# Editing an antibody Fv against an Allobacillus DUF1450 protein

The target is a DUF1450 domain-containing protein from Allobacillus, and the sequence shown may be just one domain of it. The binding site covers a helix rich in charged residues and the loops nearby. All structures here are computed models of the complex, and all outcomes are predictions drawn from them, not measurements.

Target: MNPIIEFCVNNIASGSQEAFEKLEKDPSLDVIEYGCTSHCGICASFLFAIVNGEAVMADDPDELVDKVYKHLEENPLF

Starting Fv: VH: EVQLVESGGGLVQPDGSLRLSCAVSGYSIAGYRRWNWIRQAPGKGLEWVASVRSPVYTKYNPSVKGRITISRDDSKNTFYLQMNSLRAEDTAVYYCARLTSAPYEPTKAVWGQGTLVTVSS VL: DIQLTQSPSSLSASVGDRVTITCRASQSLSDKGKNDLNWYQQKPGKAPKLLIYAASNLQSGVPSRFSGSGSGTDFTLTISSLQPEDFATYYCQQDYFPPITFGQGTKVEIK

Numbering is sequential along each chain, without an antibody scheme. The target's helix presents E63, V65, D66, K67, Y69, K70, L72, E73 and E74, with P76 just beyond and D26 to L29 in a neighboring loop. Each variant is built on and compared with the baseline, the best design so far.

## 1. Heavy-chain Y32K/S101G

Predicted affinity falls sharply with Y32K/S101G. Heavy-chain Y32, in CDR-H1, rests against target P3, S28, L29, Y69 and L72 and hydrogen-bonds to S28, while S101 in CDR-H3 only grazes target E73 and E74. The variant cannot be placed reliably. Lysine may suit this largely nonpolar patch poorly, though the glycine could also contribute.

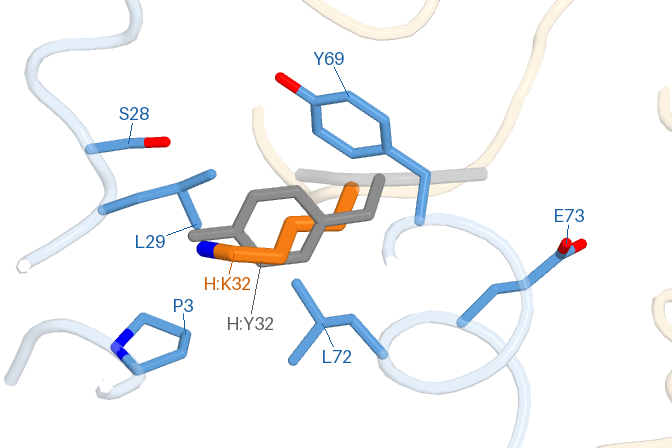
Heavy-chain Y32K overlaid on the earlier pose near target S28, L29, Y69 and L72, with the old side chain gray, the new one orange and target residues blue. The close-ups each come from a single predicted structure, whose polar contacts are dashed; only those that persist from model to model count as bonds in the text.

## 2. Light-chain P98S

P98S gives weaker predicted binding. The CDR-L3 proline lies against target D66, and with serine the pose becomes uncertain. Proline probably supplies both a contact surface and a backbone restraint that serine lacks.

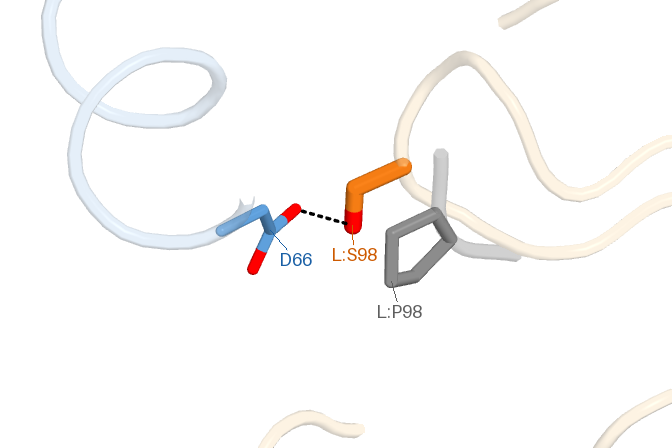
Light-chain P98S beside target D66.

## 3. Heavy-chain R53Y/P103G

With R53Y/P103G, predicted affinity rises. Heavy-chain R53 in CDR-H2 forms salt bridges to target D66 and E73 and touches Y69 and K70; tyrosine keeps only the Y69 contact. G103 in CDR-H3 brushes target E74, where proline had no lasting contact. Heavy-chain Y32 also shifts from target S28 and L29 to E73, and heavy-chain R33 gains a hydrogen bond to S28.

Aromatic packing or a more flexible loop may outweigh the lost salt bridges. Both edits enter the baseline.

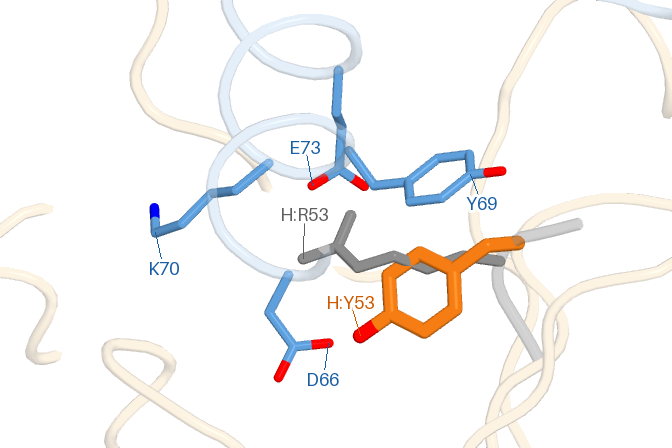
Heavy-chain R53Y among target D66, Y69, K70 and E73.

## 4. Heavy-chain Y32V/R34G

Y32V/R34G is predicted to stabilize the complex. In the baseline, both CDR-H1 residues engage target E73, the tyrosine by a hydrogen bond and the arginine by a salt bridge. Valine instead settles against target Y69 and L72, and G34 hydrogen-bonds to E73 through its backbone. Heavy-chain R33 loses its contacts with target S28 and L72.

Smaller residues plausibly let the loop sit closer, with valine matching the nonpolar patch. The pair is carried forward.

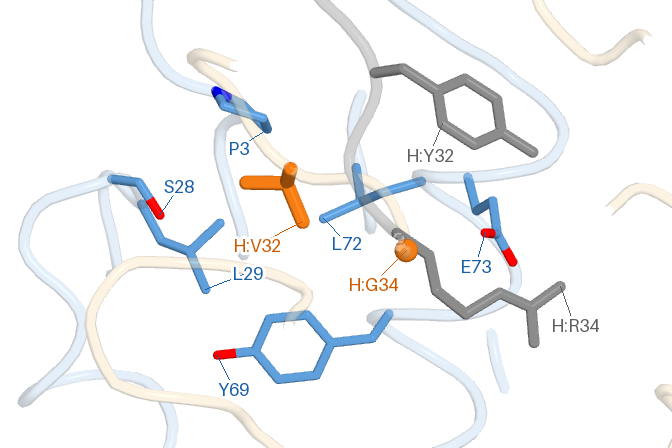
Heavy-chain Y32V/R34G near target Y69, L72 and E73, with the old binder overlaid on the new pose.

## 5. Light-chain F97L/I100Y

F97L/I100Y is superior by the score. In CDR-L3, phenylalanine touches target E63 and D66, whereas leucine touches only E63. Neither residue at light-chain position 100 holds a steady target contact here. The contacts do not explain the gain, and both edits are kept.

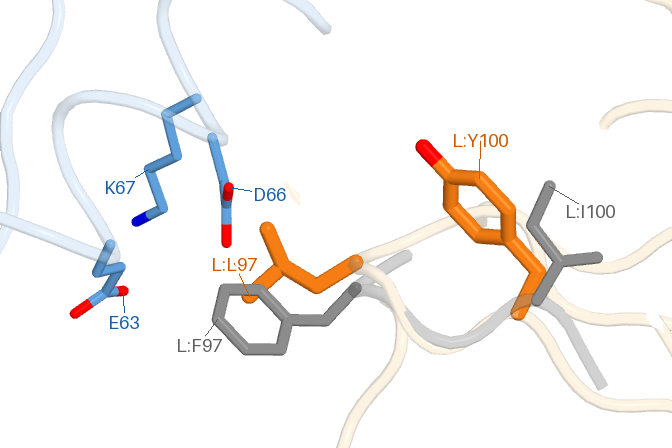
Light-chain F97L/I100Y near target E63, D66 and K67.

## 6. Light-chain D95S/L97F

Predicted affinity is lower for D95S/L97F. Serine, like the aspartate it replaces, only skims target K70, and the restored phenylalanine meets target D66 instead of E63. Light-chain K34 loses its salt bridge to target E74, and heavy-chain Y53 leaves target Y69. These distant losses suggest a shifted fit, which either edit could cause.

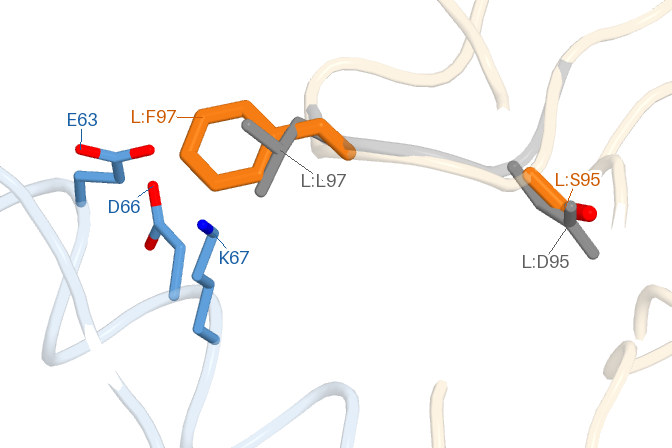
Light-chain D95S/L97F near target E63, D66 and K67.

## 7. Heavy-chain S101Y and light-chain D31W

Predicted binding is weaker with S101Y/D31W. Light-chain D31 in CDR-L1 has no steady partner in the baseline, and tryptophan reaches target M57. However, heavy-chain Y101 makes less contact with target E73 than serine does, heavy-chain R33 loses its salt bridge to E73, and light-chain D95 nears the like-charged target E74. The added bulk may disturb more than the new contact repays.

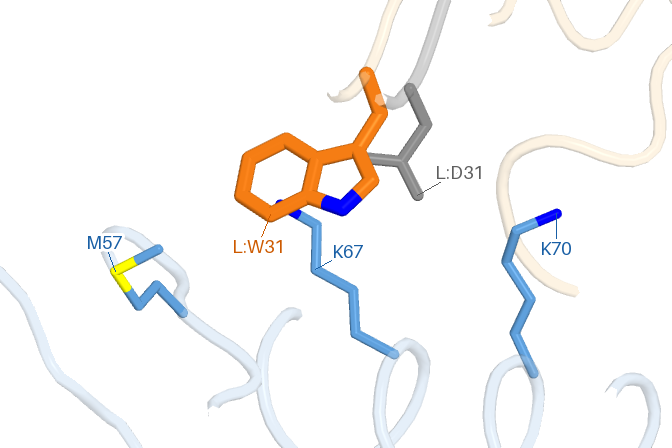
Light-chain D31W with target M57, K67 and K70.

## 8. Heavy-chain S54I/V56R

S54I/V56R is predicted to destabilize the complex severely. Both baseline residues, in CDR-H2, meet target D26: serine hydrogen-bonds to it and valine lies against it. No dependable pose emerges for the variant. Isoleucine removes the hydroxyl, and arginine, although opposite in charge to D26, may be too large here.

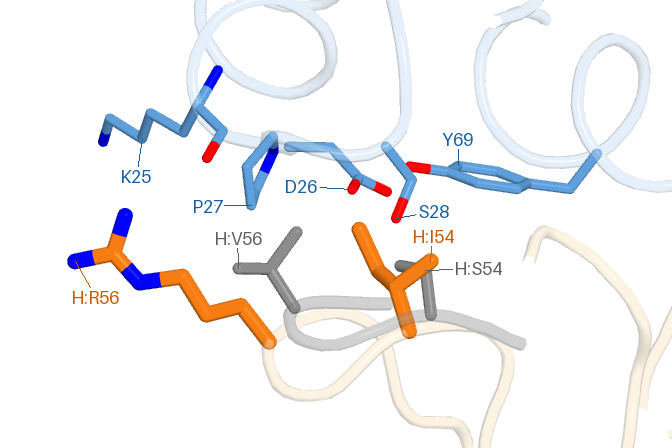
Heavy-chain S54I/V56R overlaid on the earlier pose near target K25, D26, P27 and S28.

## 9. Heavy-chain S54E and light-chain K34G

Predicted affinity falls steeply for S54E/K34G. The edits remove the heavy-chain serine that bonds to target D26 and the CDR-L1 lysine that pairs with target E74. The model cannot settle on a placement, so repulsion between glutamate and D26 is only a plausible contributor.

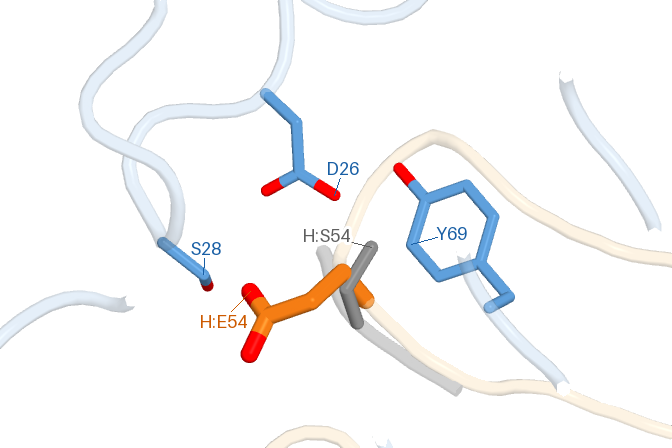
Heavy-chain S54E overlaid on the earlier pose near target D26, S28 and Y69.

## 10. Light-chain D36Y

D36Y leaves predicted affinity about the same. The CDR-L1 aspartate forms a salt bridge with target K70 but sits near the negative E74. Tyrosine lies against both and hydrogen-bonds to E74, while light-chain D31 and Y96 pick up target K67. The two arrangements appear to balance, and the baseline keeps D36.

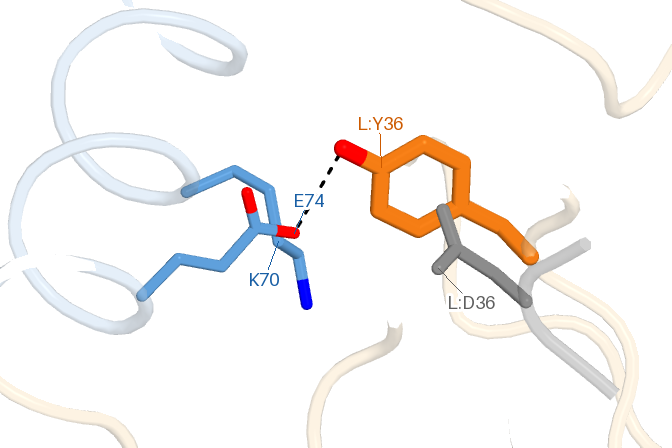
Light-chain D36Y beside target K70 and E74.

## 11. Heavy-chain S54D and light-chain K34R

S54D/K34R is far inferior by the score. Light-chain R34 reproduces the lysine's contacts, including the salt bridge to target E74. Heavy-chain D54 touches target S28 but replaces the hydrogen bond to D26 with a close approach of like charges, making it the likelier cause. Together with variants 8 and 9, this suggests that the position needs a small, neutral hydrogen-bond donor, although it is never edited alone.

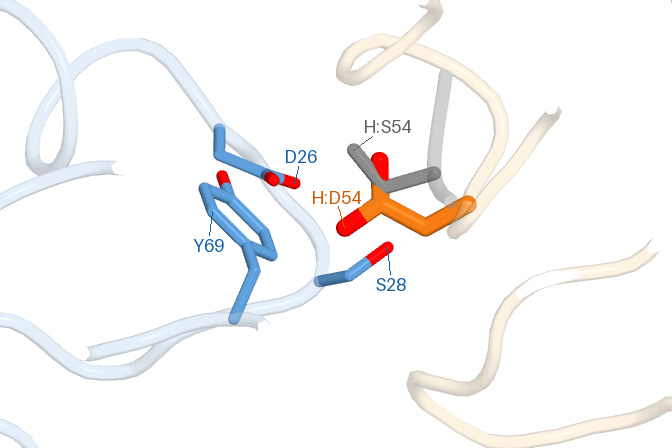
Heavy-chain S54D with target D26, S28 and Y69.

## 12. Heavy-chain R33H/Y104N

Predicted binding is essentially unchanged by R33H/Y104N. Histidine stays against target E73 without arginine's salt bridge, and asparagine gives up tyrosine's faint contact with target E74. Heavy-chain T100 and A102 gain contacts with target E73 and P76, respectively, which may compensate. Neither edit is retained.

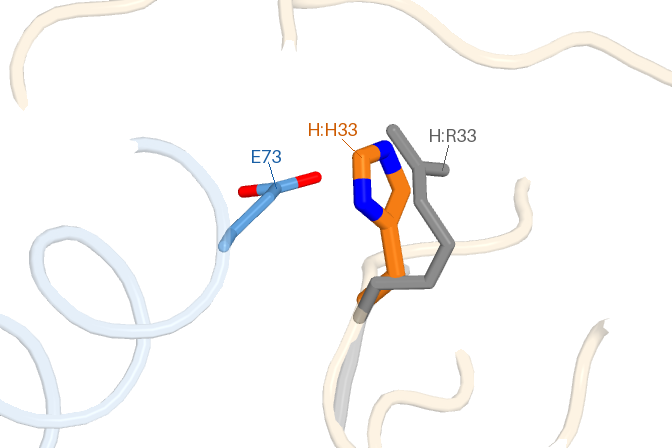
Heavy-chain R33H beside target E73.

## 13. Heavy-chain S101V and light-chain K34A

With S101V/K34A, predicted affinity is lower. Valine preserves serine's contact with target E73, but alanine cannot form the salt bridge to target E74. Heavy-chain R33 also loses its E73 salt bridge, and heavy-chain Y53 parts from target Y69. New CDR-L3 contacts with target K67, K70 and E73 apparently do not make up the difference.

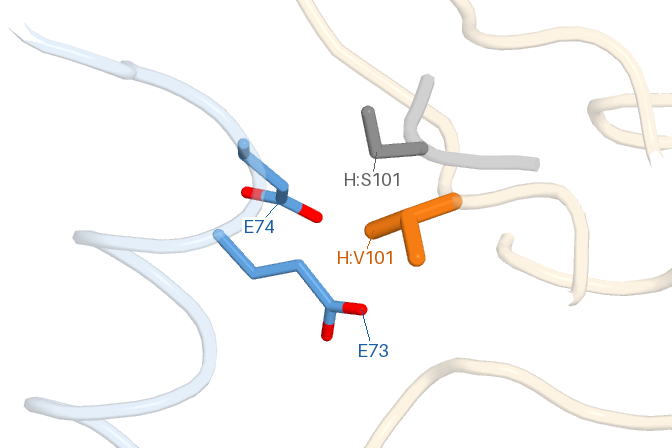
Heavy-chain S101V near target E73 and E74.

## 14. Light-chain D36F/D95E

D36F/D95E makes predicted binding much weaker. In the baseline, light-chain D36 pairs with target K70 and D95 lightly touches it; the variant's pose is too uncertain to read. Since tyrosine is tolerated at position 36, a ring alone is an unlikely explanation. Phenylalanine's lack of a polar group, or the longer acid at position 95, may be responsible.

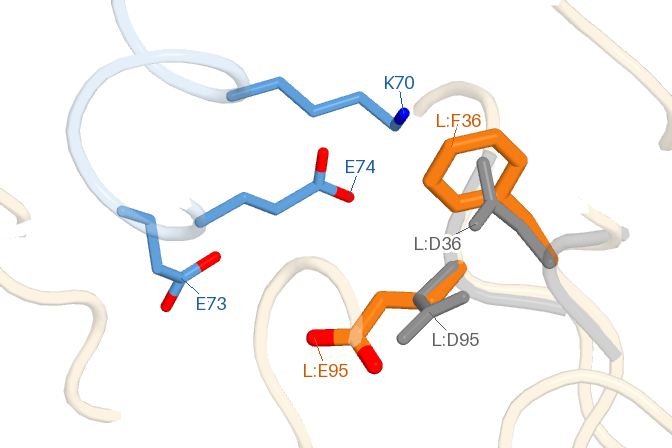
Light-chain D36F/D95E overlaid on the earlier pose near target K70, E73 and E74.

## 15. Heavy-chain P55S

Predicted affinity is higher with P55S. The CDR-H2 proline rests against target P27, which serine scarcely reaches. Meanwhile, heavy-chain Y53 gains packing and a hydrogen bond with target E73, and heavy-chain Y104 meets target P76. Removing the proline may free the loop to position Y53 better. The edit joins the baseline.

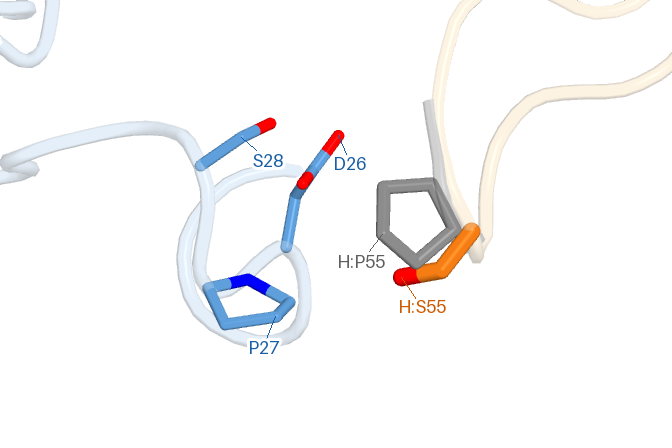
Heavy-chain P55S near target D26, P27 and S28.

## The resulting design

Variant 15 is the best overall, with much stronger predicted binding than the starting Fv and a confidently modeled interface. It carries heavy-chain Y32V/R34G/R53Y/P55S/P103G and light-chain F97L/I100Y.

Final Fv: VH: EVQLVESGGGLVQPDGSLRLSCAVSGYSIAGVRGWNWIRQAPGKGLEWVASVYSSVYTKYNPSVKGRITISRDDSKNTFYLQMNSLRAEDTAVYYCARLTSAGYEPTKAVWGQGTLVTVSS VL: DIQLTQSPSSLSASVGDRVTITCRASQSLSDKGKNDLNWYQQKPGKAPKLLIYAASNLQSGVPSRFSGSGSGTDFTLTISSLQPEDFATYYCQQDYLPPYTFGQGTKVEIK

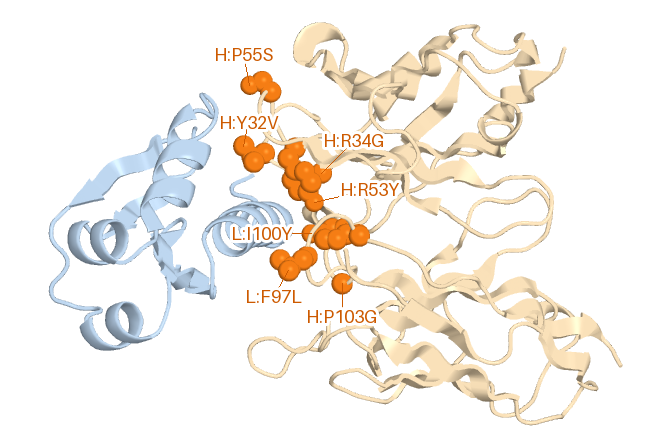
The final complex, with the target pale blue, the binder pale orange and side chains that differ from the start as orange spheres.

## What this target wants

The predictions favor nonpolar and aromatic contact around target Y69, supplied by heavy-chain V32, Y53 and Y57, with V32 also covering L72. Target E73 takes hydrogen bonds from heavy-chain Y53, the heavy-chain G34 backbone and light-chain Y100. Its salt bridge with heavy-chain R33 appears replaceable. Target D66 is held by heavy-chain Y57 and K59 and light-chain L97 and P98, while heavy-chain CDR-H3 reaches target E74 and P76.

The models also favor a small hydroxyl at heavy-chain 54 facing target D26, lysine at light-chain 34 facing E74, and aspartate or tyrosine at light-chain 36 facing K70. Single edits support proline at light-chain 98 and serine over proline at heavy-chain 55.

On the less certain evidence of paired edits, the predictions argue against acids or added bulk beside target D26, lysine at heavy-chain 32, and replacing heavy-chain S101 or light-chain D95. Although the site is highly charged, both variants that remove a salt-bridging arginine at heavy-chain 34 or 53 improve predicted affinity, so close fit seems to matter more than added charge pairs.